Researcher: This site on catabolite repression HPr from Eubacteriales mixes greasy helical surface with polar and charged groups. How can a nanobody cover the first while satisfying the second?

The target sequence is: MISREMEIKIPSGLDPSTIALFIQIASQYDSSVYVEVKNKKVNAKSIMGMMTLGVPAGGKINVIAKGDDETKAIEHIGKYLNNDLAH

The starting nanobody is: QVQLQESGGGLVQAGGSLRLSCAASRSLDDFVLVNWYRQPPGMQRELVATIIAFGVLNYADSVKGRFTISRDRARNTVYLQMNSLKPEDTGVYYCNARLDSPDPDAKNKYWGQGTQVTVSS

Structure prediction before any mutation:
Amino acid sequence: MISREMEIKIPSGLDPSTIALFIQIASQYDSSVYVEVKNKKVNAKSIMGMMTLGVPAGGKINVIAKGDDETKAIEHIGKYLNNDLAH
Amino acid sequence: QVQLQESGGGLVQAGGSLRLSCAASRSLDDFVLVNWYRQPPGMQRELVATIIAFGVLNYADSVKGRFTISRDRARNTVYLQMNSLKPEDTGVYYCNARLDSPDPDAKNKYWGQGTQVTVSS
């Protein structure tokens, strides 16, 4: 299990389009993935869960992955939130 | 619980076009996302295109500008329009969909049986 705090460096923060792509990235991995903000912990692969978060640019979230591909999941999500992906 | 059925595959010459269909047994609005994957001969299955909630689209770099994913909610069908086909696009194409769930361990992914696409030079 890997737990990592990440800053949202995407200019729009976690808006619906950013959340949709986050979910798509998380969904590529077999590992369970959660996002935790304050007292909320939600399935990172769930549209209903992720839409409750409302995190602006510069906000911080905790990303938790557990499974055989947990390292790849955390690294990919980290690059996305750091605004490092070409997509 | 969910059935996905692909159709529209076949033999086509390079530069040609095909439209694949993925018919779902339930409302498309129940899915977080619907993917198209392909498996080239002797290679691993790879993601081609995704249609995500809110109409957000994502494509593999190798198909951008040539392939278009779309949906028809009335027919519960997702399409993959494939233009300017190349021999490298040859493979078995699968649709895959995931229902929304608060439980990350839920068994909520579904696969179709696949449809063969062959692009001759």

Modeller: The structures and binding outcomes discussed here are all computed predictions, not measurements. Numbering runs sequentially along each chain, without an antibody scheme. Substitutions are always in the binder, and the parent sequence is the best design so far.

Researcher: Binder V32 in CDR1 touches target I47. D100 in CDR3 hydrogen-bonds to target S46 and the backbone of I47 and M48. What do V32I and D100N together do to complex formation?

Modeller: It is predicted to be strongly disfavoured, with no reliable pose. Losing the carboxylate may weaken the hold on that backbone, but the larger isoleucine could also be responsible.

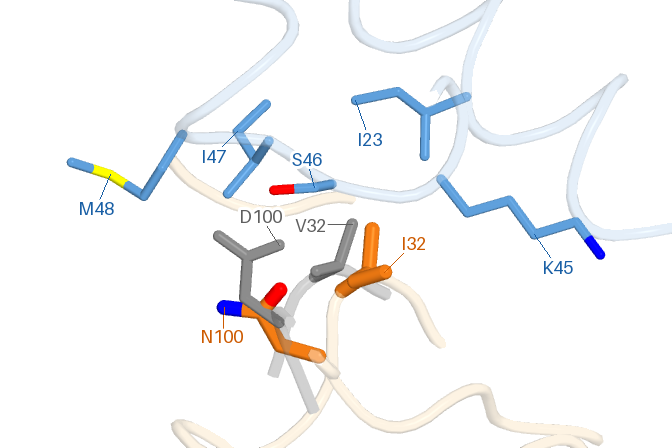
D100N and V32I near target I23, S46, I47 and M48, with old side chains gray, new ones orange and target residues blue. The close-ups each come from a single predicted structure, whose polar contacts are dashed; the text follows the consensus of the predictions, so the two can differ.

Researcher: N58 in CDR2 touches target L21 and hydrogen-bonds to Q24. Would N58R, paired with D100P at the S46 contact, be preferred over the parent sequence?

Modeller: No, the parent is predicted to bind far better, and the variant has no dependable placement. Proline cannot replace aspartate's side-chain hydrogen bonds, though arginine's share of the loss is unknown.

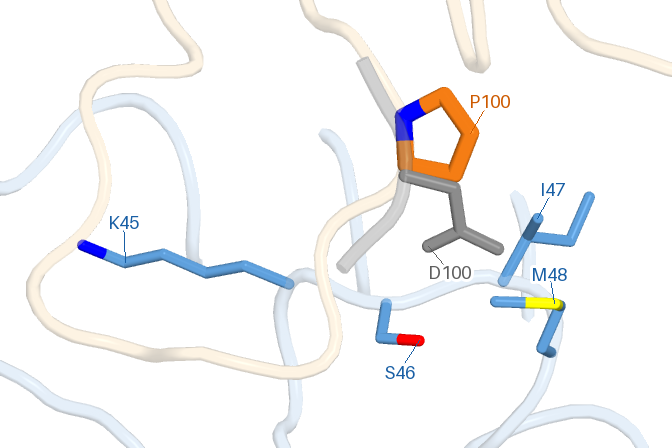
D100P beside target K45, S46, I47 and M48.

Researcher: P104 in CDR3 rests against target S32, Y34 and N43. Is P104Q favourable or unfavourable?

Modeller: Unfavourable, by prediction. Glutamine hydrogen-bonds to target S32, N43 and the V33 backbone, but binder D105 loses its bond to S32 and N58 leaves L21. The new bonds may not repay those disturbances.

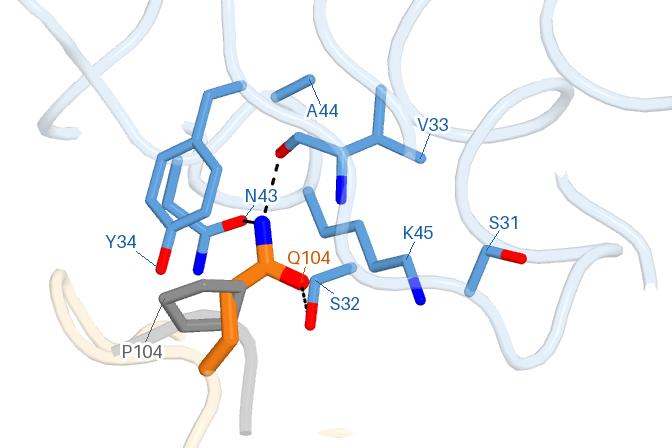
P104Q with target S32, V33, Y34 and N43.

Researcher: Is D100E, lengthening the acid that holds target S46, I47 and M48, likely to make the binder stickier?

Modeller: Yes, it is predicted to be stickier, and it joins the parent sequence. Glutamate keeps the hydrogen bonds to S46 and the I47 and M48 backbone. Binder R98 gains contact with target S27, while F54 and V56 give up some helix contacts. The extra reach may let CDR3 sit more comfortably.

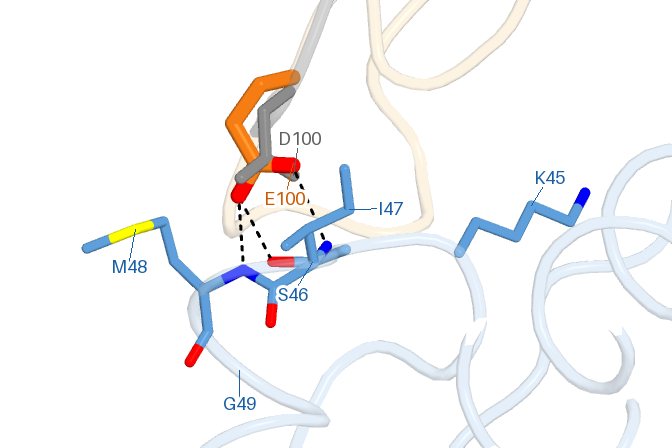
D100E beside target S46, I47 and M48.

Researcher: R98 in CDR3 hydrogen-bonds to target S27 and lies against K45, another positive charge. Is binding gained or reduced with R98E?

Modeller: Gained, in the prediction, so it carries forward. Glutamate still bonds to S27 and touches K45, plausibly relieving repulsion, although no salt bridge appears. Binder D105 also gains a bond to target Y34, and binder K109 bonds to the S27 backbone while approaching K45.

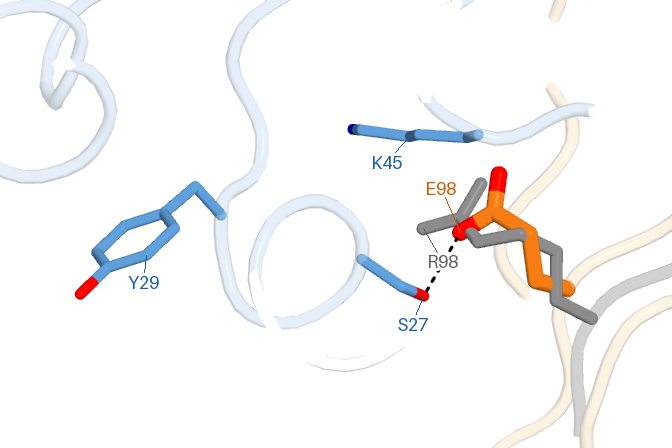
R98E with target S27, Y29 and K45.

Researcher: E98 now contacts target S27 and K45, and S101 in CDR3 bonds through its backbone to target N43. How do E98N and S101T together affect complex formation?

Modeller: It is predicted to be disfavoured. T101 keeps the backbone bond, but N98 only grazes S27 and leaves K45. A shorter, neutral side chain may serve less well there, though the pair does not isolate that effect.

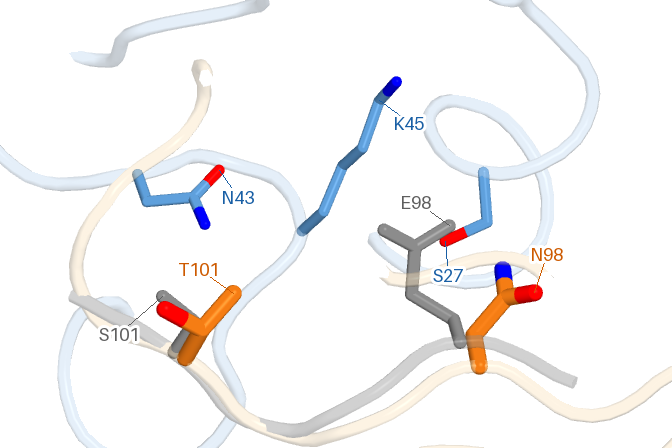
E98N and S101T near target S27, N43 and K45.

Researcher: Would E98Y, putting a ring at that S27 and K45 contact, be preferred over the parent?

Modeller: No, the parent is expected to bind far better. Tyrosine touches S27 and bonds to its backbone, but loses K45. The bonds from binder D105 to Y34 and K109 to S27 also disappear, suggesting that the neutral, bulky ring unsettles the loop.

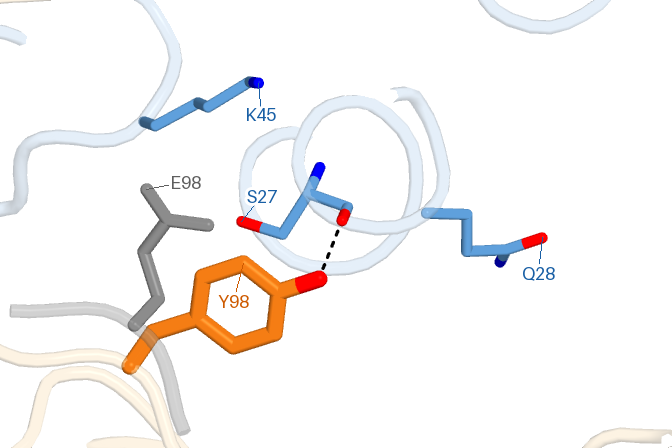
E98Y with target S27, Q28 and K45.

Researcher: L33 in CDR1 nestles against target I23, Q24 and S27. Is L33F favourable or unfavourable?

Modeller: It is predicted to be strongly unfavourable. Phenylalanine retains only S27. Its flat, rigid ring probably cannot follow the helix surface as leucine does.

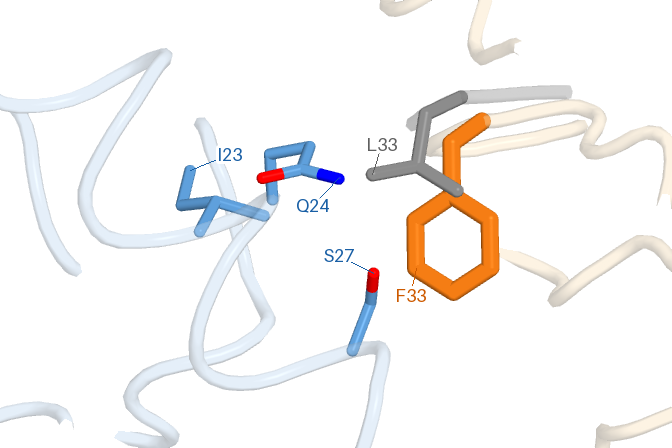
L33F against target I23, Q24 and S27.

Researcher: Is S101T alone, at the backbone contact with target N43, likely to make the binder stickier?

Modeller: No, it is predicted to be much less sticky. The N43 bond survives, but binder E98 loses S27 and K45, and P104 slips off S32. Threonine's branch may distort the loop. The contacts do not explain why the loss is smaller alongside E98N.

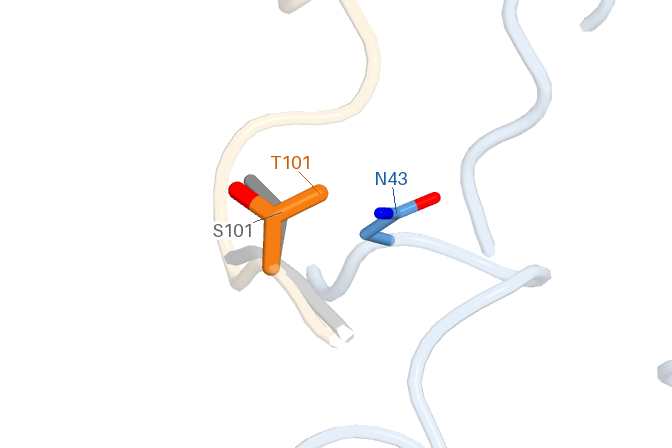
S101T beside target N43.

Researcher: E100 bonds to target S46 and the I47 and M48 backbone. Is binding gained or reduced by reverting with E100D in the present parent?

Modeller: Predicted binding is greatly reduced. Aspartate holds S46 and I47 but misses M48. It reaches M48 in the starting design, so the value of the extra length probably depends on the surrounding loop.

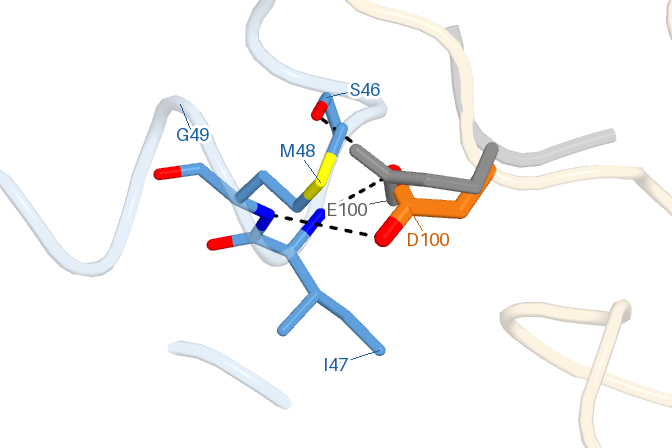
E100D with target S46, I47 and M48.

Researcher: K109 in CDR3 forms a salt bridge with target D30 and bonds to the backbone of S27 and Y29, though it sits near K45. What does K109Y do to complex formation?

Modeller: It is predicted to be strongly disfavoured, and no trustworthy arrangement emerges. Lysine's flexible, charged tip probably suits those oxygen atoms well enough to outweigh any repulsion from K45.

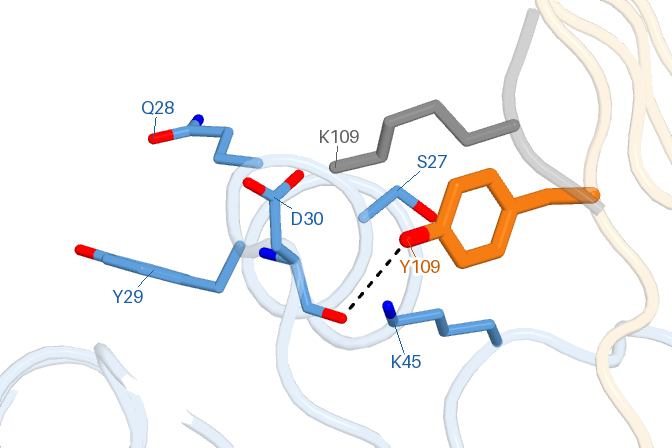
K109Y near target S27, Y29, D30 and K45.

Researcher: I52 in CDR2 touches target A20 and Q24. Would I52V be preferred over the parent?

Modeller: No, neither is predicted to bind better, so isoleucine stays. Valine keeps A20 and loses Q24, while binder F54 gains contact with A20, perhaps compensating.

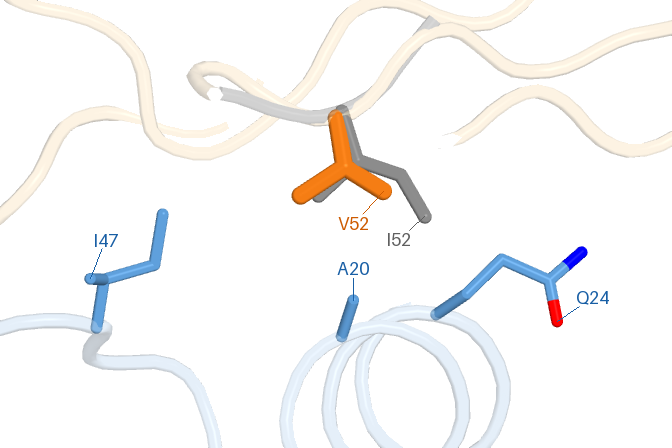
I52V near target A20, Q24 and I47.

Researcher: P104 lies against target S32, Y34 and N43, with a backbone bond to S32. Neighbouring D105 hydrogen-bonds to S32 and Y34. Are P104A and D105E together favourable or unfavourable?

Modeller: Favourable, according to the prediction, and both enter the parent sequence. Alanine keeps the backbone bond and touches Y34 and N43, while glutamate keeps aspartate's partners. A freer backbone or longer acid may ease the fit, but the contacts barely change and neither substitution can be credited alone.

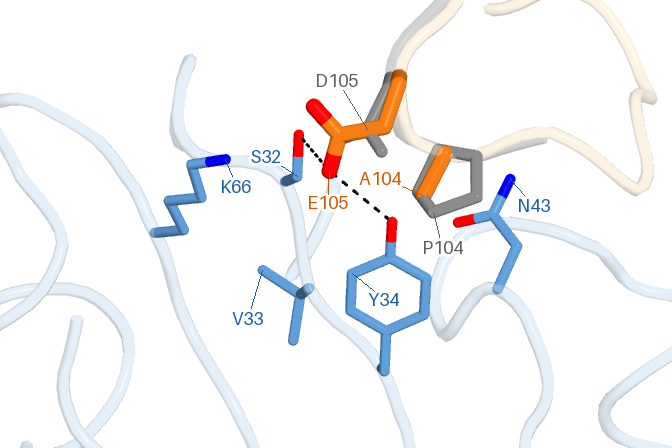
P104A and D105E beside target S32, Y34 and N43.

Researcher: E100 holds target S46, I47 and M48, and E105 holds S32 and Y34. Are E100H and E105W together likely to make the binder stickier?

Modeller: No, it is expected to be far less sticky, with no convincing docked structure. Rings probably cannot reproduce the carboxylates' hydrogen bonds, but either substitution could dominate.

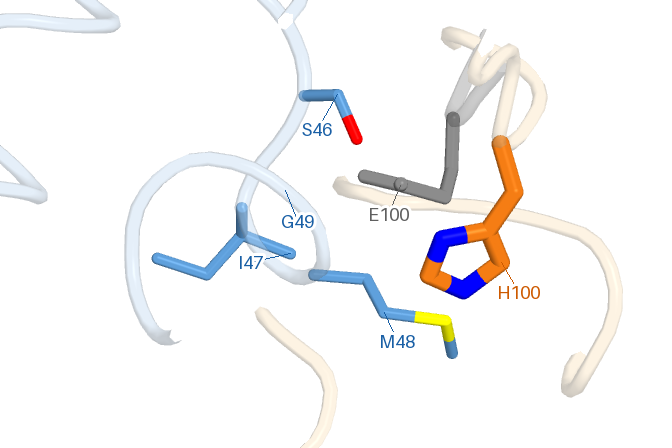
E100H near target S46, I47 and M48.

Researcher: L57 in CDR2 has no lasting contact with the target. Is binding gained or reduced with L57T?

Modeller: Neither; predicted binding is essentially unchanged, and leucine stays. Threonine also makes no persistent contact, which presumably explains the indifference.

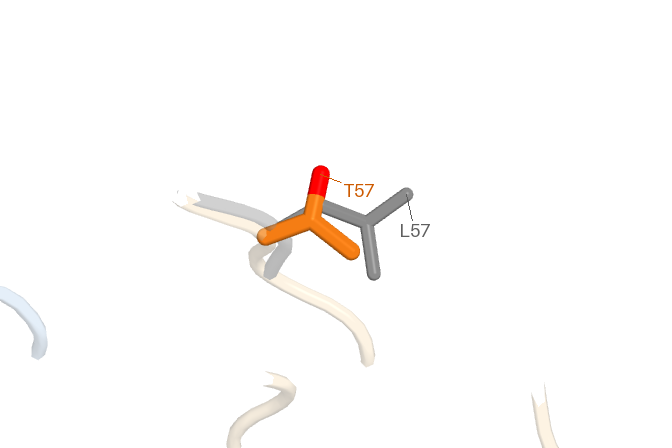
L57T, with no target residue near enough to draw.

Researcher: T50 in CDR2 touches and hydrogen-bonds to target Q24. How does T50A, combined with L57T at that non-contacting position, affect complex formation?

Modeller: It is predicted to be about the same, so the parent stands. Alanine touches Q24 without the bond, and binder N35 bonds to Q24 instead. Framework L47 loses target Q28, while V56 gains target S17.

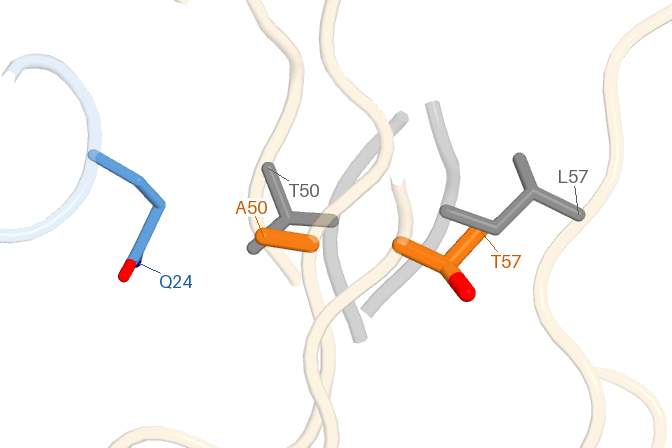
T50A and L57T, shown with target Q24.

Researcher: Would T50A alone, removing the hydroxyl that meets target Q24, be preferred over the parent?

Modeller: No, the two are predicted to bind about equally, and threonine stays. Binder N35 again takes over the Q24 bond, which may make the hydroxyl dispensable. Binder A53 and V56 gain hydrophobic contacts, while L47 loses Q28 and E98 loses its S27 bond.

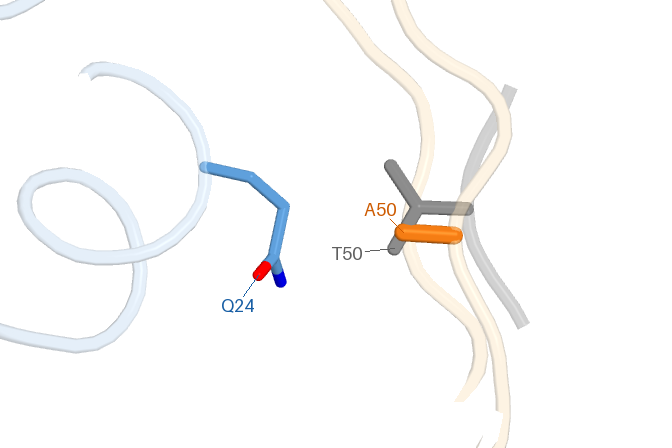
T50A beside target Q24.

Researcher: F54 in CDR2 covers target A20 and I47, and E100 bonds to target S46, I47 and M48. Are F54Y and E100L together favourable or unfavourable?

Modeller: Strongly unfavourable in the prediction, which yields no credible pose. Leucine's side chain cannot accept hydrogen bonds, and tyrosine brings a hydroxyl to a greasy patch. Either could contribute.

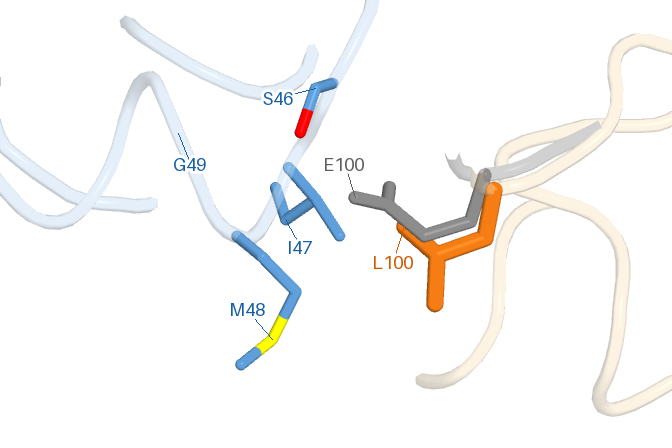
E100L near target S46, I47 and M48, with the variant laid onto the earlier design's pose.

Researcher: Which design comes out best overall?

Modeller: The one carrying R98E, D100E, P104A and D105E, all in CDR3. It is predicted to bind far better than the start, with a confidently modelled interface.

Its sequence is: QVQLQESGGGLVQAGGSLRLSCAASRSLDDFVLVNWYRQPPGMQRELVATIIAFGVLNYADSVKGRFTISRDRARNTVYLQMNSLKPEDTGVYYCNAELESPDAEAKNKYWGQGTQVTVSS

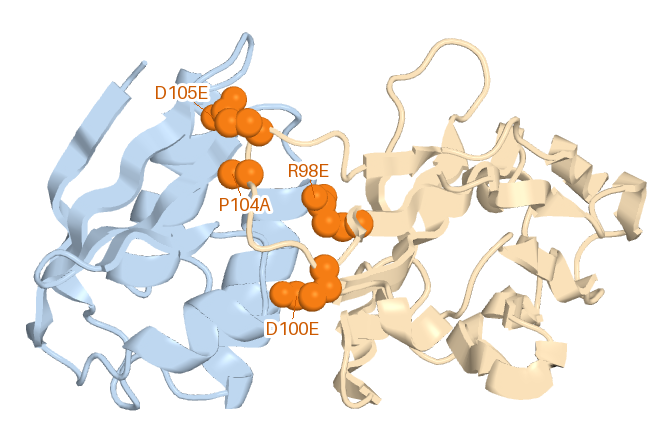
The final complex, with the target pale blue, the binder pale orange and side chains differing from the start as orange spheres.

Researcher: What does this target want from a binder?

Modeller: The predictions favour a polar CDR3 beside closely fitted hydrophobic contacts. They favour glutamate at binder position 100 for target S46 and the I47 and M48 backbone, glutamate at 98 for S27 and K45, and lysine at 109 near S27. Serine suits 101, and alanine at 104 paired with glutamate at 105 suits the target strands around S32, Y34 and N43.

On the helices, leucine at binder position 33 fits target I23, Q24 and S27, while V32, I52, F54 and V56 together cover target A20, I23 and I47. Positions 50, 52 and 57 tolerate the smaller residues tried.

The predictions argue against aromatic rings at 33, 98 and 109, threonine at 101, glutamine at 104 and shortening the acid at 100. Every variant without an acid at 100 fares far worse, although each also carries another substitution.